# Side-chain swaps in a minibinder for an AraC family regulator

The target is an AraC family transcriptional regulator from Limisphaerales.

Target sequence: MEGWNSTDGVMNTLVNKTHPQEFPPQAVQPPQSLETLLSAQPAARQRLETYISHLPKEVWIQNEPAELARICGCGLRHLRRLFRQCFGVSLRQQQTEWRLHRASQLLMETDDKILSIAWAVGFRHLGLFSRMFKRRFGMTPSAWRAKFRQK

Starting binder sequence: MKLSEKEIKEIYKEFKKYMKEKQPPEMFRPVPFKQFKAHVKFLLRQNKNLTPEEIIEKAAKLQGF

This is the structural model for those sequences.
């Protein structure tokens, strides 16, 4: 738990894997529920909300939710719950929106191959990327580039 | 700073205008008001002294702009 409450430890997780965090032994310690600890300590909740606000969008785009929870220093269920409570949408839905928005920018700004852009924003299947992109923006990634690319 | 719902609705009108101007029409999908209200409350918990202009800019950053 000591490493979990360190601001330096959380800042280090912006670019790399987090240190493992451990709970203290149950027999002599206060409640072990992370939800209870965060509810009882406004500074801890405020710290989590601050990280949500200040982590670069690339961190949110490129990492799976379990890794984001480790970066933020909390359990995955708690991260998902706080995110929905604070943002009014699920973490997965917002992550998808950020990924597609970033992809639309890269299509306008670069000549990178569409597969490379899909990968760079966290998609691992080009077909899924293309389908979701078209659903969101009404046209394929290549059509989007043809319409909006500026040199 | 505490904002009434009426004040949040006025900021929301300007937020939608701001977001519409930053993107092509095909990209623009307005955040529902209930979601925007949640974002404003979240931002004011972080800094109670934000101006309406700062609220709009930071809410846009939450969307990736």
């Amino acid at each position: 738990m000591e490493g979990w409450n360190s601001t330096d430890g959380v800042m280090n997780t912006l670019v790399n894997k987090t240190h493992p965090q451990e709970f203290p032994p149950q027999a002599v310690q206060p409640p072990q529920s992370l939800e209870t600890l965060l509810s009882a300590q406004p500074a801890a909740r405020q710290r989590l909300e601050t990280y949500i606000s200040h982590l670069p969008k690339e961190v949110w785009i490129q990492n799976e939710p379990a890794e984001l929870a480790r970066i933020c220093g909390c359990g995955l269920r708690h991260l998902r719950r706080l995110f929905r409570q604070c943002f009014g949408v699920s973490l997965r839905q917002q992550q998808t929106e950020w990924r597609l928005h970033r992809a639309s920018q890269l299509l306008m700004e670069t000549d990178d191959k569409i597969l490379s852009i899909a990968w760079a924003v966290g998609f691992r299947h080009l077909g899924l990327f293309s389908r979701m992109f078209k659903r969101r923006f009404g046209m394929t990634p290549s059509a989007w580039r043809a319409k909006f690319r500026q040199k | 700073m505490k904002l009434s719902e009426k004040e949040i609705k006025e900021i929301y009108k300007e937020f939608k205008k701001y977001m519409k101007e930053k993107q092509p029409p095909e990209m623009f999908r307005p955040v529902p008001f209930k979601q925007f209200k949640a974002h404003v409350k979240f931002l004011l918990r972080q800094n109670k002294n934000l101006t309406p202009e700062e609220i709009i800019e930071k809410a846009a950053k939450l969307q990736g702009f």

All structures and effects on binding below are computed from models of the complex, and none is measured.

1. The first candidate carries H39Q, in the binder's second helix, and is expected to enhance affinity. His39 rests against the target's Phe87 and hydrogen-bonds to its backbone, and Gln39 does the same. The contacts therefore do not explain the gain, although the more flexible glutamine may meet that backbone at a better angle. This candidate becomes the template, the best design so far and the basis for further swaps.

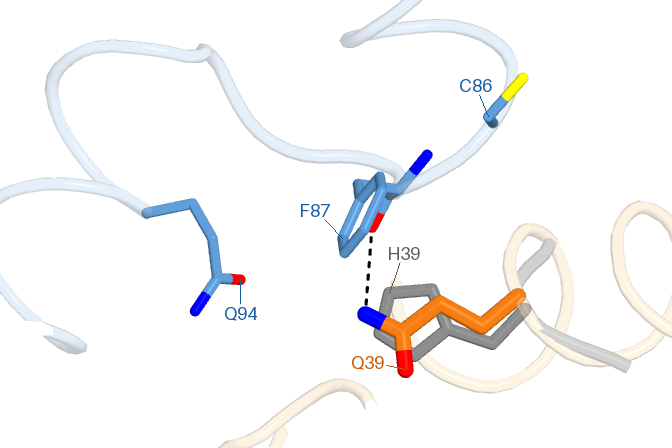
H39Q, with the old side chain in gray, the new one in orange, and target residues Cys86, Phe87 and Gln94 in blue. In every panel, a dashed line is a polar contact in that particular model; the text counts only contacts that most of the models share.

2. Together, M27P in a binder loop and F42L in the second helix are predicted to be beneficial. Pro27 keeps methionine's contact with the target's Phe137 but gives up His101 and a backbone hydrogen bond to Arg136. Leu42 still lies against the target's Glu49, Ser53 and Cys86, without reaching Ile52. Elsewhere, binder Pro25 settles onto the target's Met108, Trp144 and Phe148, while binder Pro24, Glu26 and Gln46 lose their links to target Phe148, Lys147 and Glu49, respectively. The new nonpolar packing may outweigh these losses, but neither swap can be credited alone. Both enter the template.

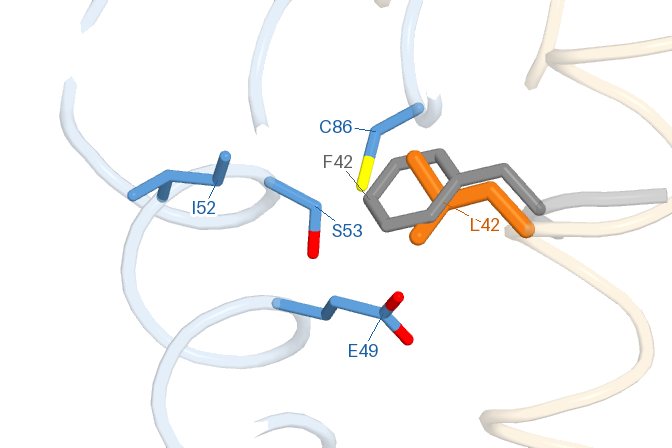
F42L beside target residues Glu49, Ile52, Ser53 and Cys86.

3. The loop swap P32T is computed to be unfavorable. Neither proline nor threonine makes lasting contact with the target here, so the interface offers no direct explanation. The template keeps Pro32.

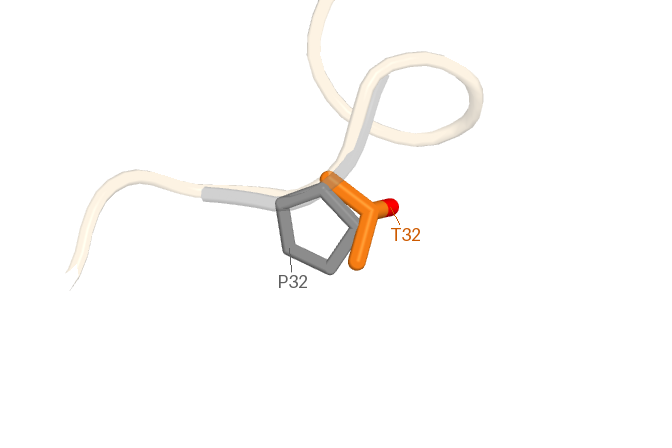
P32T, with the earlier binder superimposed on the new pose and no target residue near enough to draw.

4. Q46L, in the second helix, is predicted to diminish binding. The binder's Gln46 only grazes the target's Glu49, Thr50, Ser53 and His54, whereas Leu46 leans on Glu49. This patch is polar and may suit an amide better than a hydrocarbon that cannot form hydrogen bonds. Gln46 stays.

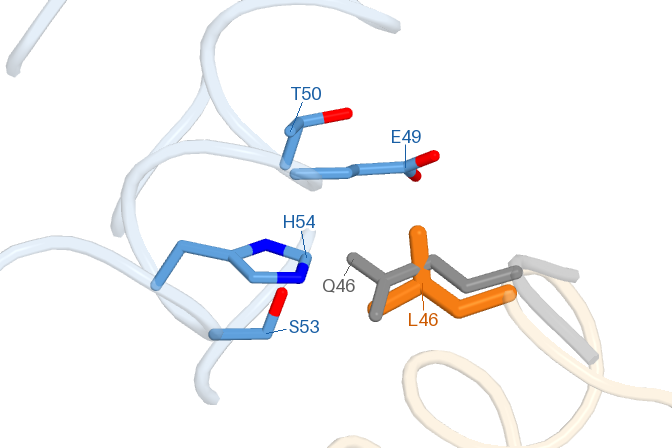
Q46L with target residues Glu49, Thr50, Ser53 and His54.

5. A candidate combining R29Q, L42H and L62M is expected to reduce affinity sharply. In the template, loop residue Arg29 forms a salt bridge with the target's Glu97, and Leu42 sits against target Glu49, Ser53 and Cys86. Leu62, in the binder's third helix, touches the target's Ser53 and Phe87 and makes a backbone hydrogen bond to Trp98. The candidate cannot be placed reliably on the target, so its contacts are unknown and no single swap can be blamed. All are discarded.

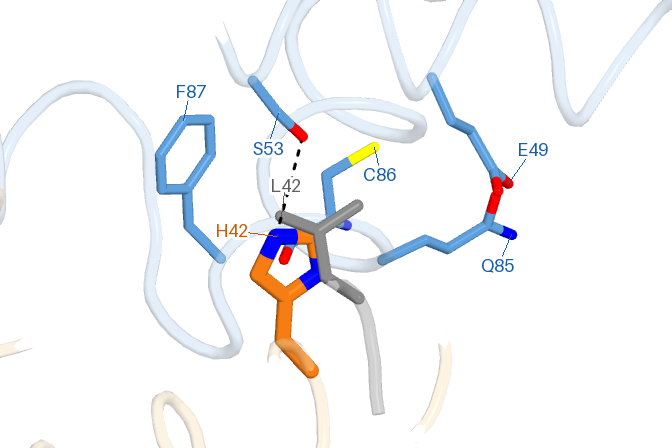
L42H among target residues Glu49, Ser53, Gln85, Cys86 and Phe87.

6. Q35V, in the second helix, is predicted to be strongly deleterious. The binder's Gln35 lies across the target loop residues Gly88 and Val89, and with valine the binding mode becomes uncertain. A short, beta-branched side chain may fail to reach this loop, and it is also less suited to a helix. The template is unchanged.

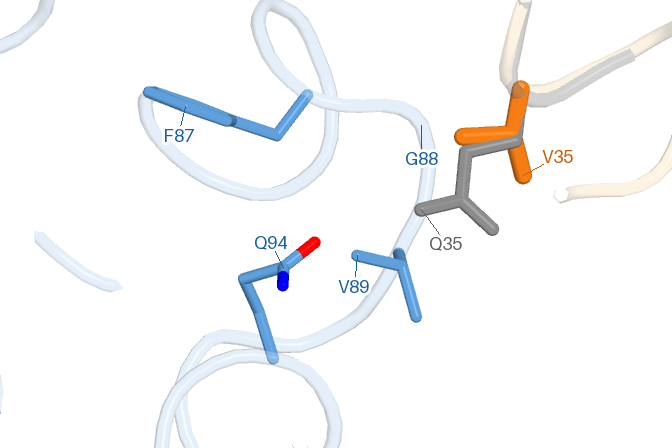
Q35V superimposed on the earlier design's pose, with target residues Phe87, Gly88, Val89 and Gln94.

7. P24V, in a binder loop, is predicted to boost binding. Neither residue holds a steady contact with the target, so any explanation is indirect. Releasing proline's backbone constraint might help the neighboring binder residues 25 to 27 sit on the target. Val24 is carried forward.

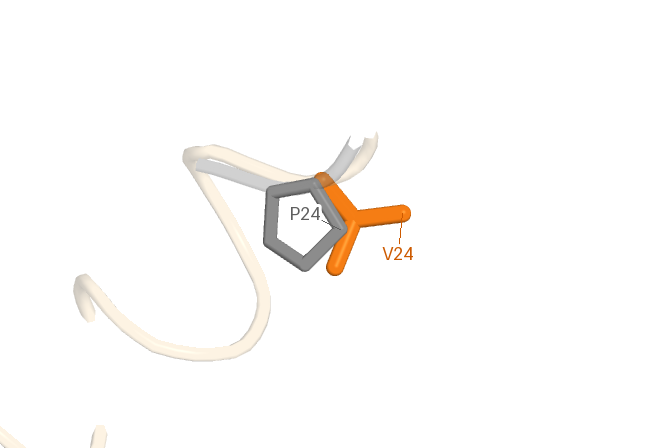
P24V, with no target residue close enough to be shown.

8. With A38T in the second helix, the candidate is computed to be highly unfavorable. The binder's Ala38 just brushes the target segment from Gln85 to Gly88, and the threonine variant has no dependable placement. There may be too little room for a larger, branched side chain, or threonine may weaken the helix. Ala38 is retained.

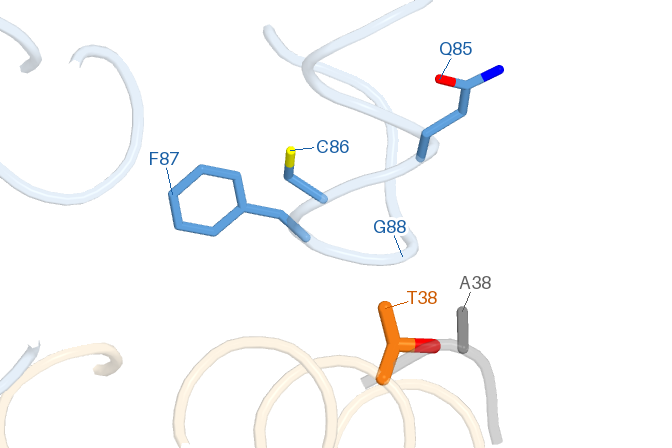
A38T next to target residues Gln85, Cys86, Phe87 and Gly88.

9. Q23G in the first helix, P32T in the loop and V40A in the second helix are jointly expected to reduce affinity greatly. The binder's Gln23 skims the target's Arg136, and none of the new residues makes a lasting contact. Binder Glu26 loses its salt bridge to target Arg136 and its packing against Phe137, and binder Gln35 loses a hydrogen bond to target Gln94. New contacts from binder Pro27 and Phe28, to target Arg136 and His101 respectively, apparently do not compensate. The candidate is set aside.

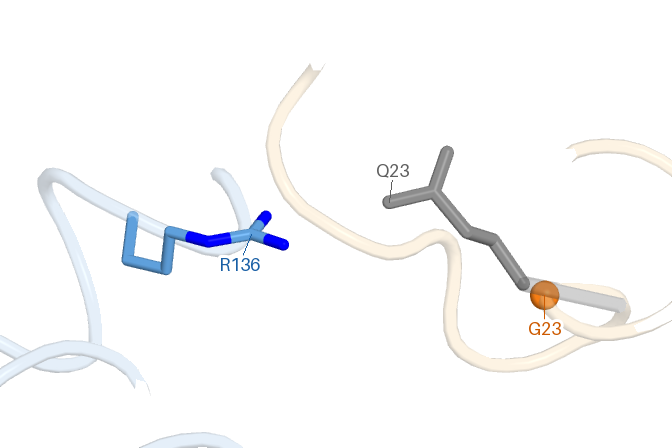
Q23G near target residue Arg136.

10. The combination of R29M, L42F and G64D is predicted to diminish binding substantially. Binder Met29 still touches the target's Arg136 but cannot form arginine's salt bridge with Glu97. Phe42 meets the same target residues as leucine. Near the binder's end, Gly64 makes a backbone hydrogen bond to target His101, while Asp64 bonds to both His101 and Lys57. The binder's Arg45 also comes close to the target's own Arg45. The lost salt bridge and this charge repulsion may contribute, but the swaps cannot be separated, and none is kept.

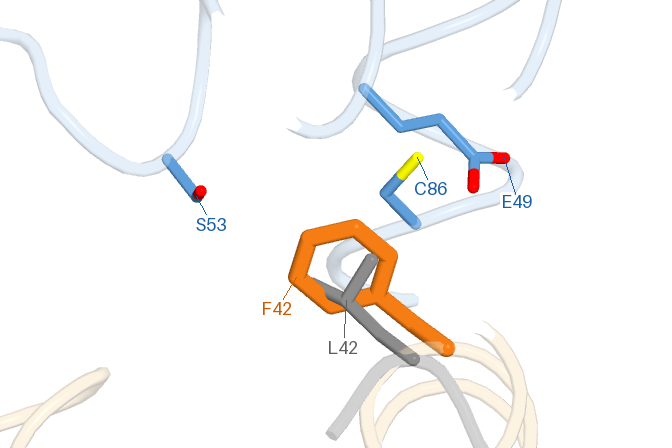
L42F with target residues Glu49, Ser53 and Cys86.

11. F15Y in the first helix, accompanied by P32T and V40A, is expected to enhance affinity. None of these positions steadily touches the target before or after. However, binder Gln39 gains a backbone-to-backbone hydrogen bond with target Cys86, and binder Gln46 trades its hydrogen bond to target Ser53 for one to Thr50 while settling against His54. Binder Gln35 loses its bond to target Gln94. Candidate 9 shares the template and two swaps, so the contrast points to gaining Tyr15, keeping Gln23, or both. All three swaps join the template.

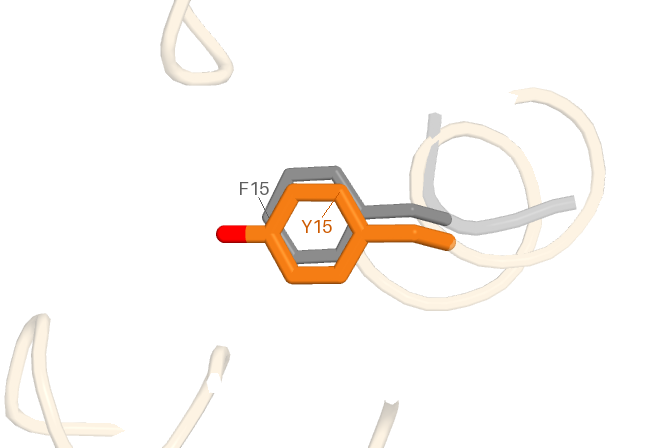
F15Y, with no target residue within drawing range.

12. The loop swap E26G is predicted to be deleterious. The binder's Glu26 hydrogen-bonds to the target's His101 and Ser104, forms a salt bridge with Arg136, and nestles against His101, Phe137 and Trp144. Glycine keeps only a glancing contact with Trp144. Binder Val24 moves onto target His101 and Phe137, which may soften the loss, but its nonpolar side chain cannot replace the polar bonds. Glu26 remains.

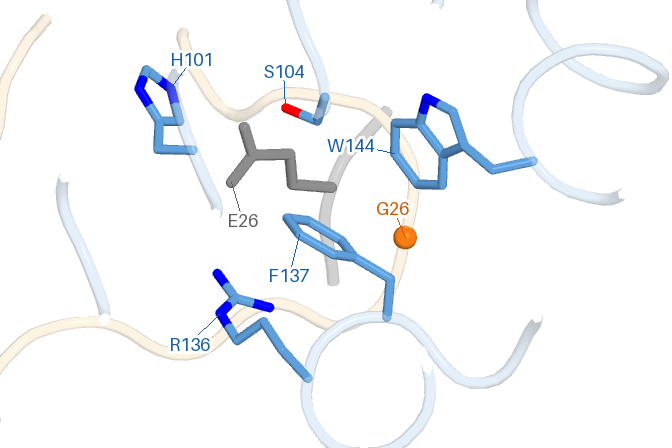
E26G amid target residues His101, Ser104, Arg136, Phe137 and Trp144.

13. Pairing L42F with F65I, at the binder's last residue, is computed to be markedly unfavorable. Phe42 again adds no partners beyond those of leucine. Binder Phe65 rests on the target's His101, which Ile65 hardly reaches, and binder Glu26 loses its packing against His101 and its hydrogen bond to target Ser104. Removing the terminal ring may loosen this region, although the bulk added at position 42 could matter too. Neither swap is adopted.

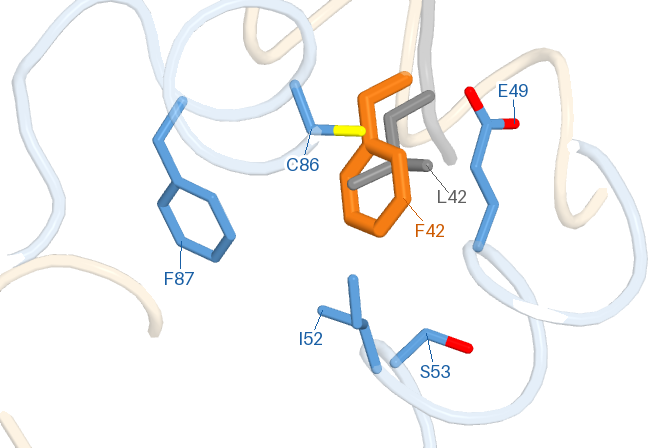
L42F alongside target residues Glu49, Ile52, Ser53, Cys86 and Phe87.

14. On its own, F65Y is predicted to be neutral. Tyr65 lies against the target's His101 just as phenylalanine does, which suggests that the ring supplies the contact and the hydroxyl adds little. Binder Ala38 gains packing against target Phe87, while binder Glu26 loses its packing against His101. The template keeps Phe65.

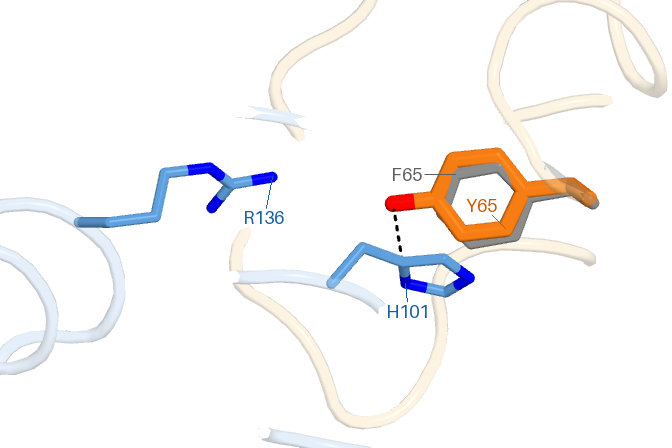
F65Y with target residues His101 and Arg136.

15. K61A, in the third helix, is expected to leave affinity about the same. Lysine and alanine both make only marginal contact with the target's Lys57, so the long, charged side chain seems to contribute little to the interface. The binder's Lys61 stays in place.

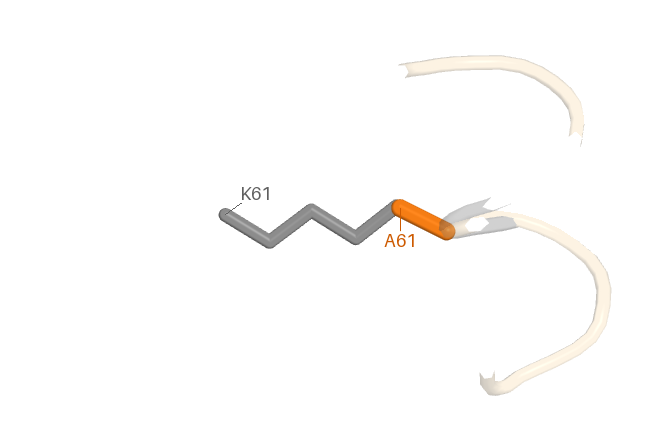
K61A, with no target residue near enough to appear.

16. The adjacent third-helix swaps L62I and Q63H are predicted to diminish binding severely. In the template, Leu62 engages the target's Ser53, Phe87 and Trp98, and binder Gln63 hydrogen-bonds to target Gln94. The candidate yields no trustworthy arrangement of the complex. Branching closer to the backbone may spoil the fit at position 62, or histidine may fail to reproduce glutamine's bond, but neither effect is isolated. Both swaps are rejected.

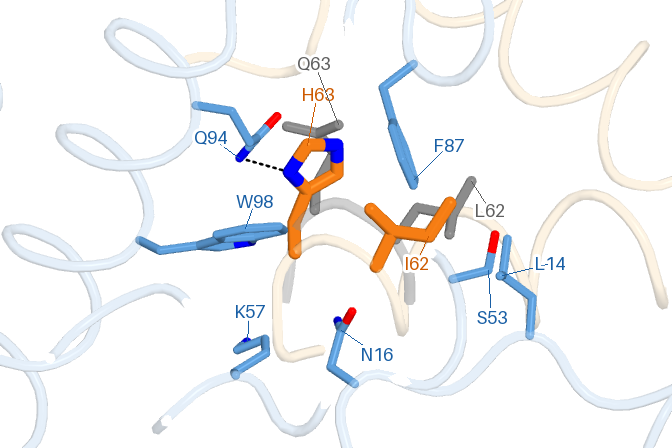
L62I and Q63H with nearby target residues including Ser53, Lys57, Phe87, Gln94 and Trp98.

The best design is candidate 11, which carries F15Y, P24V, M27P, P32T, H39Q, V40A and F42L. It is predicted to bind far better than the starting design, and its interface is modelled with confidence.

Final binder sequence: MKLSEKEIKEIYKEYKKYMKEKQVPEPFRPVTFKQFKAQAKLLLRQNKNLTPEEIIEKAAKLQGF

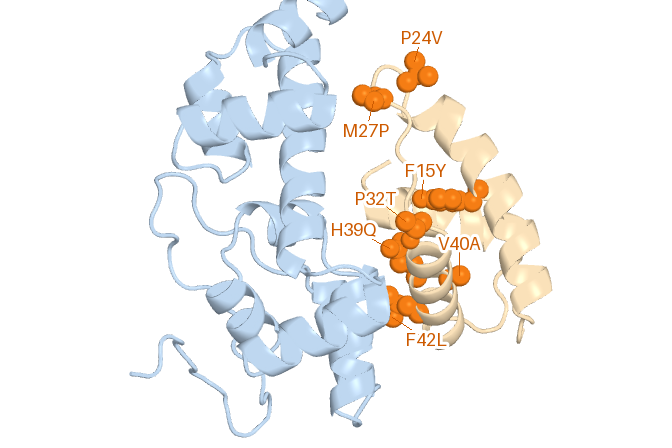
The final complex, with the target in pale blue, the binder in pale orange, and side chains that differ from the start as orange spheres.

For this target, the predictions favor a binder loop that combines nonpolar packing with polar bonds. Pro25 and Pro27 cover the target's Met108, Phe137, Trp144 and Phe148, while Glu26 between them reaches target His101, Ser104 and Arg136. The binder's terminal residue also meets His101, and phenylalanine and tyrosine serve about equally there.

Along the binder's second helix, the predictions favor glutamine at 35 and 39 and a small alanine at 38, all facing the target segment around Phe87. They also prefer glutamine to leucine at 46, opposite the polar target residues Thr50 and His54. Binder Arg45 pairs with target Glu49, and binder Arg29, Leu42, Leu62, Gln63 and Gly64 complete the interface, although these five are varied only alongside other swaps.

The predictions disfavor beta-branched residues at binder positions 35 and 38 and removal of the Glu26 side chain. Combinations that replace Arg29, Leu42 or Leu62 also fare poorly, whereas position 61 tolerates alanine. Positions without direct contacts deserve attention as well, since valine at 24 improves predicted binding without a steady contact of its own.